The target is the protein required for attachment to host cells from Caballeronia, possibly a single domain of it.

Target sequence: MTAITWVLAADSSRARIFETRGLTLDLQQVEDIRNPAVRAADSTDKDRESFARSVAAFLEESRLRHRFDRLRLAVESSFLDVLDEHLSSETRKLVYEKRSNDASSIDTQDARHARR

Starting minibinder sequence: QNPLSAEERSQMRIFRLLPRALREMAEELGEKVSPAEYRRARRRLERQFLESSEEERRRRRRRWALAQ

This is the structural model for those sequences.
């Protein structure tokens, strides 16, 4: 029953995921996902969107496997807009932000307790 | 005079986001996190980020040296 928190630190080139268990700041990098198109000389907005889709898919797969209970986004703002288009509603409910006027943190608490 | 590559700029942006996220998490934990624990956690996080990049640079340098 130890809560697992993931921190996604990402922009359009790279997404790193850090994990801590319980109520601690002991973060350990557990994933490092790179956009293969960034090494190419001609990366595009389509490559950025494709990367956002793959990151969102990884988060959804990880959610289904119960790898994390809470998600914190440390994502560069222009990439966050693209990523948010691809996050599942279930993954979005697990997003936890301290200074947001975000009703989803309340929903995330309720969803966690109400989940089967 | 070559500016940072796209990947290097990405790494710098990610690096700057992580300490902020850690600070915000510490604020949420309040009295459960001592200043000493926060400083240790911050140093550990920064080390993980820098060591990963440094290992990649060392590998690249090593391959370059062998090719000379």
């Amino acid at each position: 029953m130890t809560a697992i928190t993931w921190v996604l630190a990402a922009d359009s080139s790279r997404a790193r995921i850090f994990e801590t268990r319980g109520l601690t700041l002991d973060l350990q990098q557990v994933e490092d996902i790179r956009n293969p198109a960034v090494r190419a000389a001609d990366s595009t907005d389509k490559d950025r969107e494709s990367f956002a889709r793959s990151v969102a898919a990884f988060l959804e797969e990880s959610r289904l496997r119960h790898r994390f209970d809470r998600l914190r986004l440390a994502v560069e703002s222009s990439f966050l807009d693209v990523l948010d288009e691809h996050l599942s509603s279930e993954t979005r409910k697990l997003v936890y932000e301290k200074r947001s006027n975000d009703a989803s943190s309340i929903d995330t608490q309720d969803a966690r307790h109400a989940r089967r | 005079q070559n500016p940072l590559s796209a990947e290097e700029r990405s790494q710098m942006r990610i690096f700057r986001l992580l300490p902020r996220a850690l600070r915000e998490m510490a604020e949420e934990l309040g009295e459960k996190v001592s200043p000493a624990e926060y400083r240790r956690a911050r140093r550990r996080l920064e080390r993980q980020f820098l060591e990963s990049s440094e290992e990649e640079r060392r590998r690249r340098r090593r391959r370059w040296a062998l090719a000379q």

All structures and reported effects come from computational prediction, not measurement.

## Design 1

A6->V + S10->E + L45->R alters the starting binder, the first baseline. A6 has no steady contact, S10 hydrogen-bonds to target D11, and L45 rests on target F18 and L27. Following these substitutions, the binder is predicted to bind more weakly. No reliable pose emerges. An acid facing target D11 and a charge on a hydrophobic patch are both plausible causes.

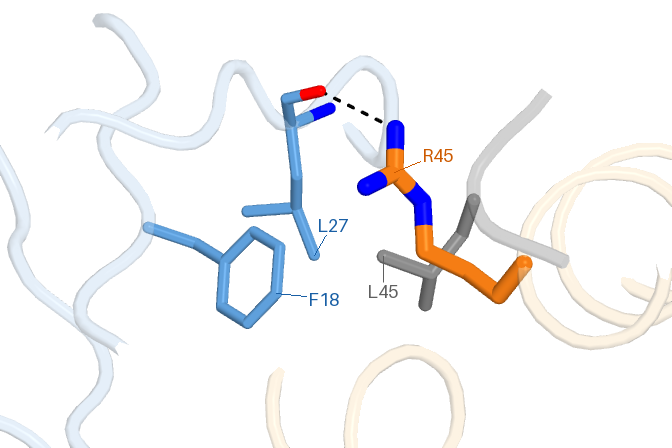
L45->R beside target F18 and L27, with the old side chain gray, the new one orange and target residues blue. Here and below, any dashes link polar atoms that lie close in one sampled model; only those that persist from model to model count as bonds in the text.

## Design 2

In A6->E + E7->D + R60->Y, only E7 starts with a steady contact, a salt bridge to target R34. Binding-wise, the variant is predicted to be improved, and it becomes the baseline. E6 grazes target S13, D7 grazes target R14, and Y60 makes no steady contact. Binder E27 loses its salt bridge to target K98, while binder R20 approaches the like-charged target R99. These contacts do not explain the gain.

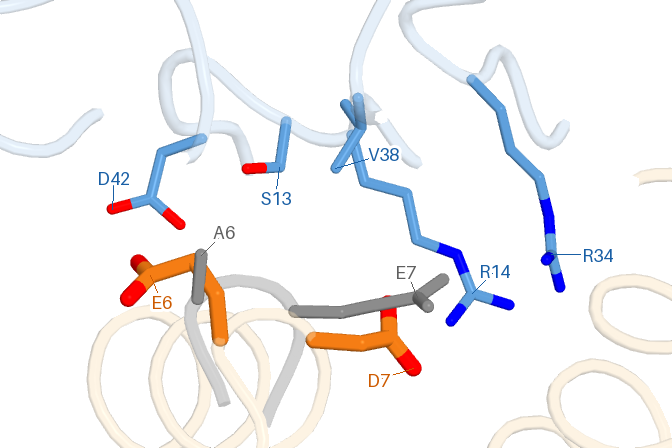
A6->E and E7->D with target S13, R14 and R34.

## Design 3

E6->D + S10->N + M25->G changes a light contact with target S13, the hydrogen bond to target D11, and packing against target V7 and R72, respectively. Our calculations indicate that the set strongly disfavors complex formation. The binder cannot be placed with confidence. Glycine removes a hydrophobic side chain and tends to destabilize helices, making it a likely contributor.

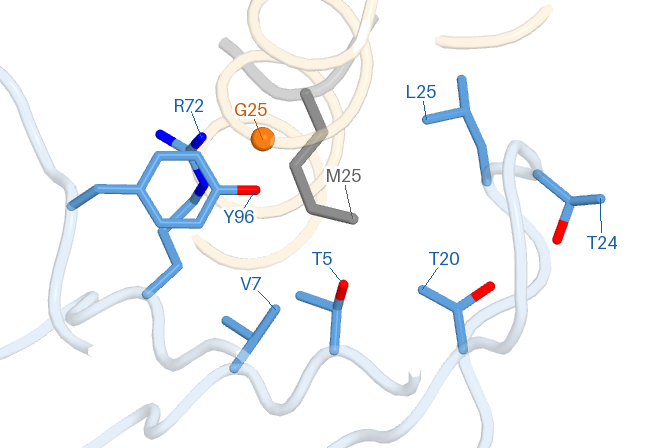
M25->G, laid onto the baseline pose, near target V7, L25 and R72.

## Design 4

L17->Y + A26->W + R57->D replaces L17, which lies on target A74, V75 and E76, A26, which meets target L25, and R57, which has no steady partner. Introducing these substitutions lowers the predicted affinity. The pose becomes uncertain, perhaps because two bulky rings crowd sites that held smaller side chains.

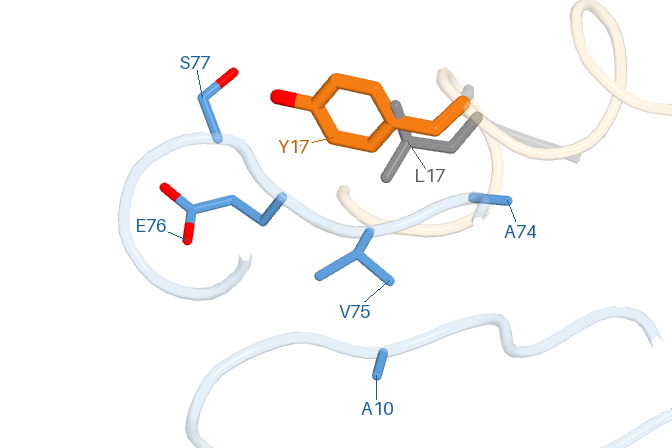
L17->Y with target A74, V75 and E76.

## Design 5

S52->K changes a binder loop residue that brushes target R14, R16, Q29 and D32. Following this substitution, the binder is expected to bind about as strongly as before, and the baseline stays. K52 sits near the like-charged target R14, but a flexible lysine at the periphery can probably accommodate this.

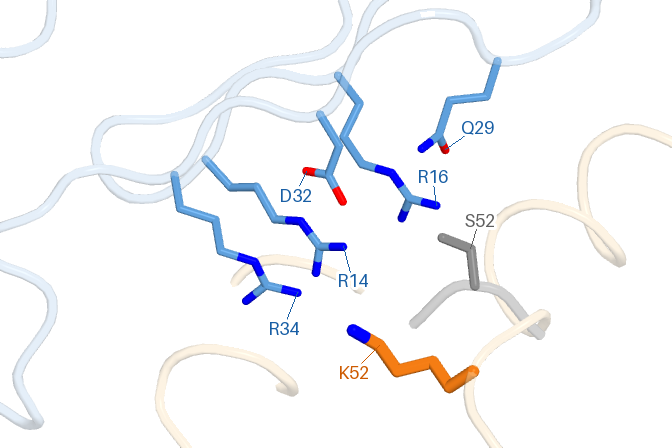
S52->K among target R14, R16, Q29 and D32.

## Design 6

In L29->V + R44->A + Y60->R, L29 covers target L23, T24 and L25, R44 forms a salt bridge with target D26, and Y60 has no steady contact. In modelled binding, the variant is impaired. V29 reaches only target L23, while A44 and R60 have no steady partners. Shortening two side chains probably loosens the hold on this target loop, though their effects cannot be separated.

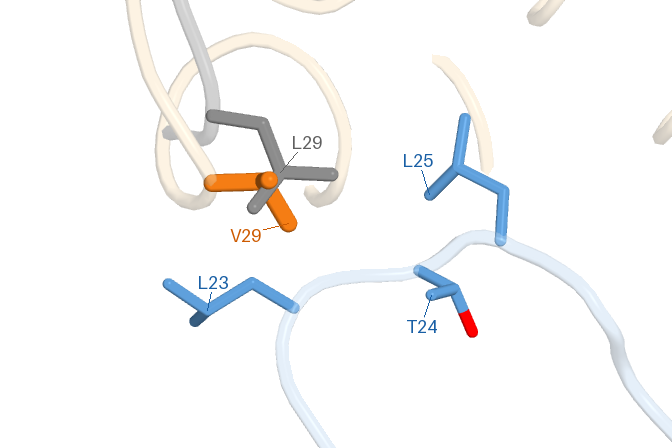
L29->V against target L23, T24 and L25.

## Design 7

E24->P + V33->T + A41->M affects the salt bridge from E24 to target R72 and the packing of V33 and A41 around target L25. The calculations indicate that this combination disfavors complex formation. No dependable pose is found. Proline may distort the binder's first helix, and the other substitutions may make the pocket for target L25 more polar and crowded.

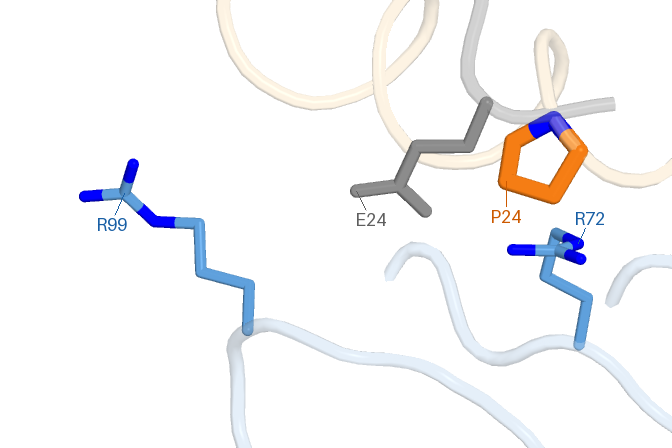
E24->P, laid onto the baseline pose, with target R72 and R99.

## Design 8

F49->Q replaces a ring that lies against target R16 and F18, at a position with a backbone hydrogen bond to that arginine. Introducing it leaves the predicted affinity about the same, and it is not retained. Q49 still packs against both residues, although the hydrogen bond is lost, as is another from binder Q11 to target R16. An aromatic ring appears dispensable here.

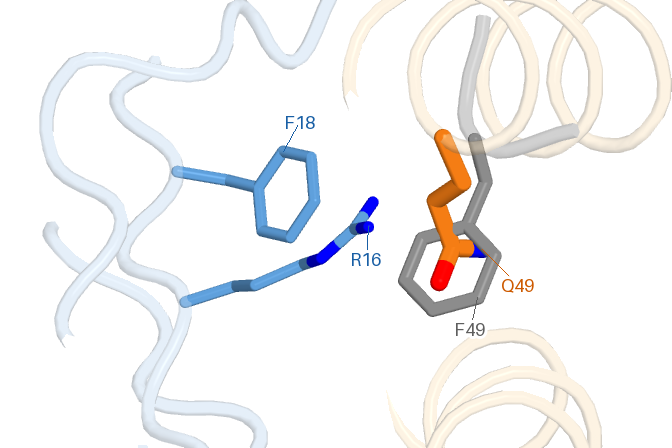
F49->Q beside target R16 and F18.

## Design 9

L17->F changes only the leucine resting on target A74, V75 and E76. Following this substitution, the binder is predicted to bind more weakly. F17 touches the same three residues, so the contacts alone do not explain the decline. A rigid ring may fit this surface less well than a branched aliphatic chain.

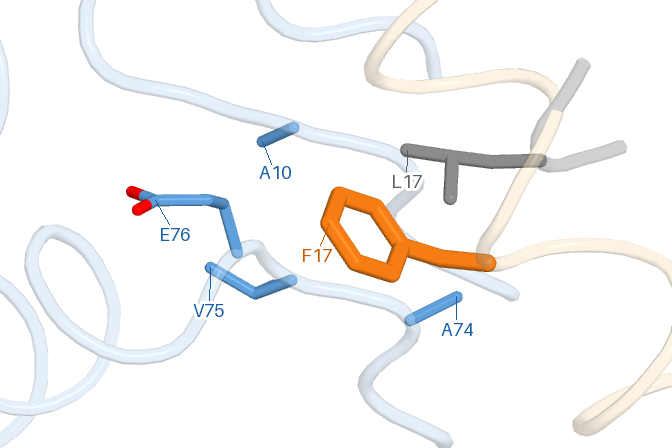
L17->F over target A74, V75 and E76.

## Design 10

In R13->M + L18->E + E56->M, R13 pairs with target D11, L18 sits on target A9 and F18, and E56 pairs with target R14 and R34. Predicted binding of the variant is greatly impaired. No trustworthy pose remains. Removing salt bridges while placing a carboxylate on a hydrophobic strand surface probably compounds the cost.

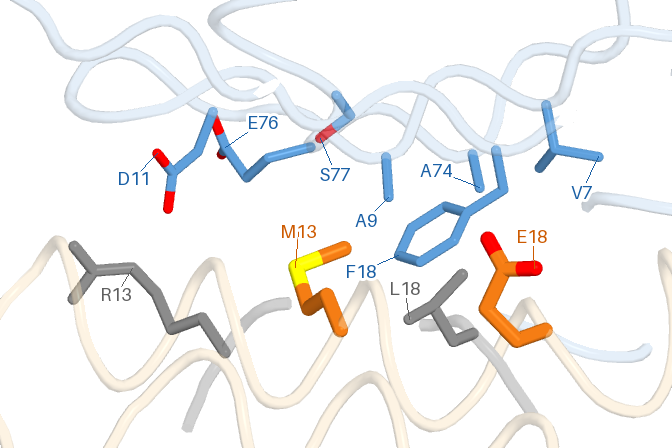
L18->E and R13->M with target A9, D11 and F18.

## Design 11

L17->Y, previously part of design 4, now alone replaces the leucine on target A74, V75 and E76. Our calculations indicate that it disfavors complex formation. Y17 keeps target A74 and E76 but loses V75. Since phenylalanine also fares worse, ring size or shape is a likelier cause than the hydroxyl group.

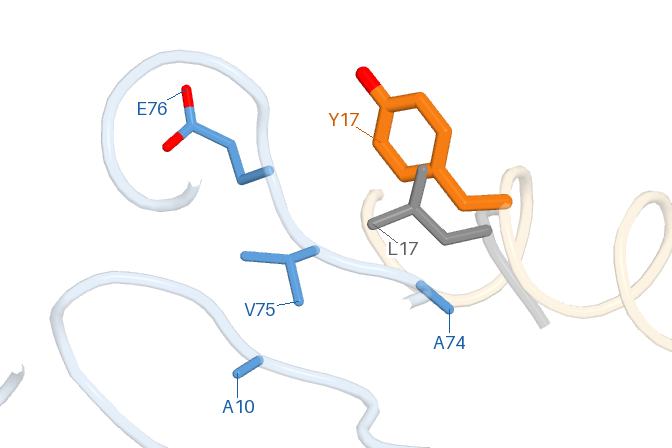
L17->Y with target A10, A74, V75 and E76.

## Design 12

P19->L replaces a proline in the binder's first helix that has no steady target contact. Introducing it raises the predicted affinity greatly, and the variant becomes the baseline. L19 makes no steady contact either, but binder R13 gains packing and a salt bridge with target E76. Binder R20 leaves target R99, which also happens in designs that do not improve. The benefit is probably indirect: leucine restores the backbone NH that proline lacks and may stabilize the main binding helix.

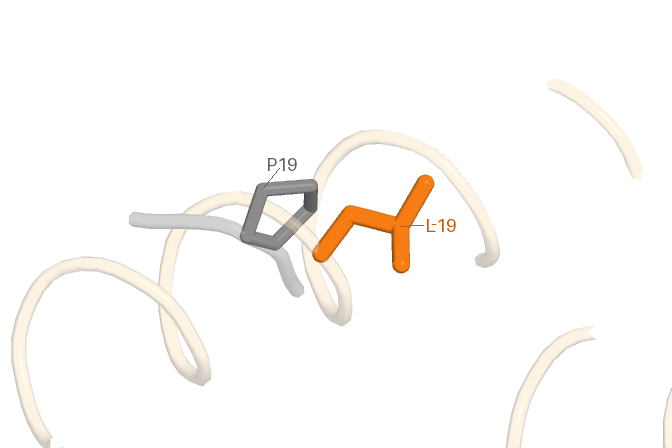
P19->L, with no target residue close enough to be drawn.

## Design 13

In Q11->N + A21->V + Q48->F, Q11 leans on target R14, A21 barely reaches target V7, R72 and A74, and Q48 hydrogen-bonds to the backbone of target L27 and Q29. Following these substitutions, the binder is predicted to bind more strongly and becomes the baseline.

N11 hydrogen-bonds to target R14 and R16, and V21 now packs against its three neighbors. F48 lies on target F18, Q28 and Q29, with a backbone hydrogen bond to target R16. Together, fuller packing and new hydrogen bonds apparently outweigh the losses, which include the binder R13 salt bridge to target E76 and the binder M25 contact with target V7.

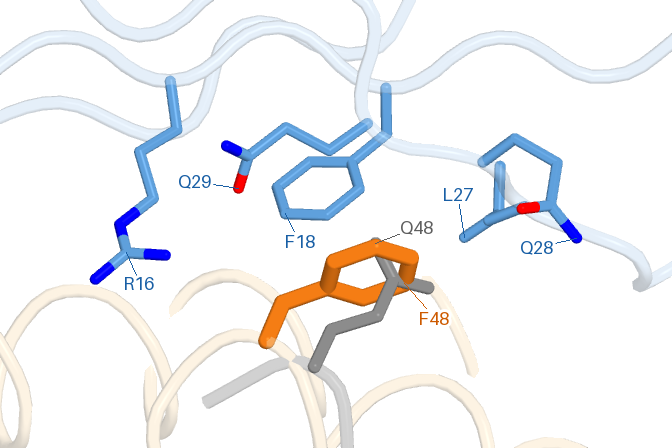
Q48->F with target R16, F18, Q28 and Q29.

## Design 14

I14->H + F48->H + F49->Y alters I14, seated on target A9, A10, D11 and R14, and the two phenylalanines that meet target R16 and F18. Binding-wise, the variant is predicted to be severely impaired. H14 gains hydrogen bonds to target R14 and R16, H48 gains one to target Q29 but loses contact with target R16 and Q28, and Y49 packs as before. Binder N11 loses its bond to target R14. The new polar contacts may not repay the cost of burying polar groups.

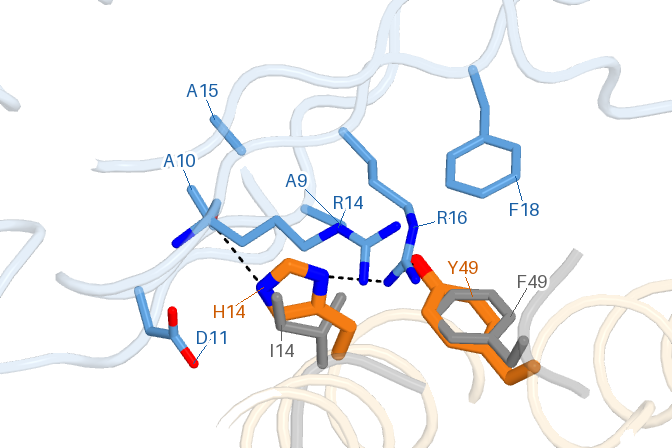
I14->H and F49->Y with target A9, A10, R14, R16 and F18.

## Design 15

In S10->A + E27->R + E28->Q, S10 hydrogen-bonds to target D11, E27 has no steady partner, and E28 forms a salt bridge with target R72 and a hydrogen bond with target Y96. The calculations indicate that the set strongly disfavors complex formation. A10 only skims target D11, R27 finds no steady partner, and Q28 hydrogen-bonds to target R72 and Y96 without the charge pairing. Binder E6 and N11 also lose contacts. Weaker polar anchors at both ends of the helix, and more positive charge near a basic target patch, may be responsible.

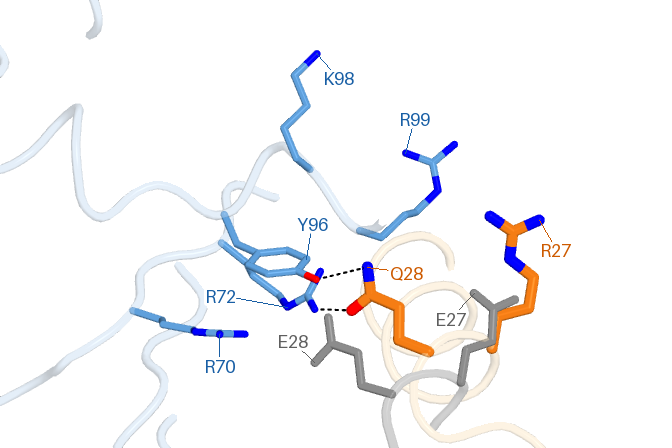
E28->Q and E27->R near target R72, Y96 and K98.

## Design 16

E27->L changes a first-helix residue with no steady target contact. Introducing it keeps the predicted affinity about the same, and the baseline stands. The leucine makes no steady contact either, suggesting that this position contributes little.

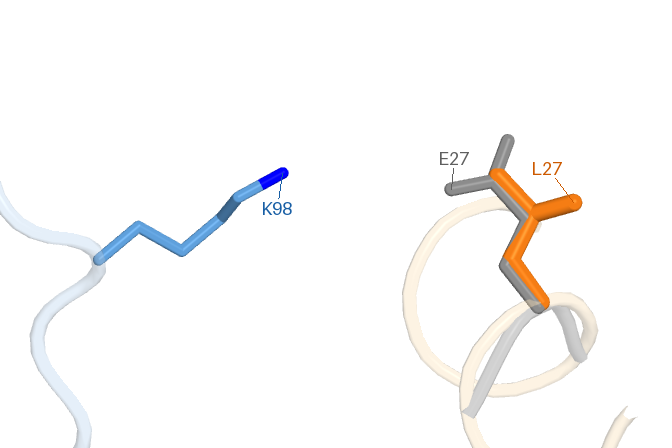
E27->L near target K98.

## Final design

The best binder is design 13, which carries A6->E + E7->D + Q11->N + P19->L + A21->V + Q48->F + R60->Y. Its modelled interface is confident, and its predicted binding is far better than that of the start.

Final sequence: QNPLSEDERSNMRIFRLLLRVLREMAEELGEKVSPAEYRRARRRLERFFLESSEEERRRYRRRWALAQ

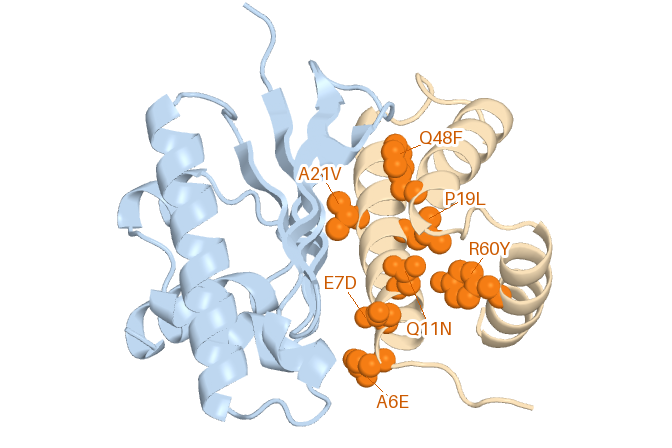
The final complex, with the target pale blue, the binder pale orange and side chains that differ from the start as orange spheres.

The predictions favor a binder that covers the target's strands with hydrophobic side chains: binder I14, L17, L18 and V21 over target V7, A9, A10, F18, A74 and V75, and binder L45 and F48 around target F18. Binder L22, M25, L29, V33 and A41 enclose target L25. Polar anchors border this core, with binder S10 and R13 at target D11, binder N11 at target R14 and R16, binder E28 at target R72 and Y96, and binder R44 at target D26.

Single substitutions give the clearest guidance for the binder: leucine is favored over proline at position 19 and over aromatic residues at 17, while 27, 49 and 52 tolerate the changes tried. Less certainly, because the evidence comes from combined substitutions, the predictions argue against charged or polar groups in the hydrophobic core, glycine or proline within the first helix, and removal of the polar anchors.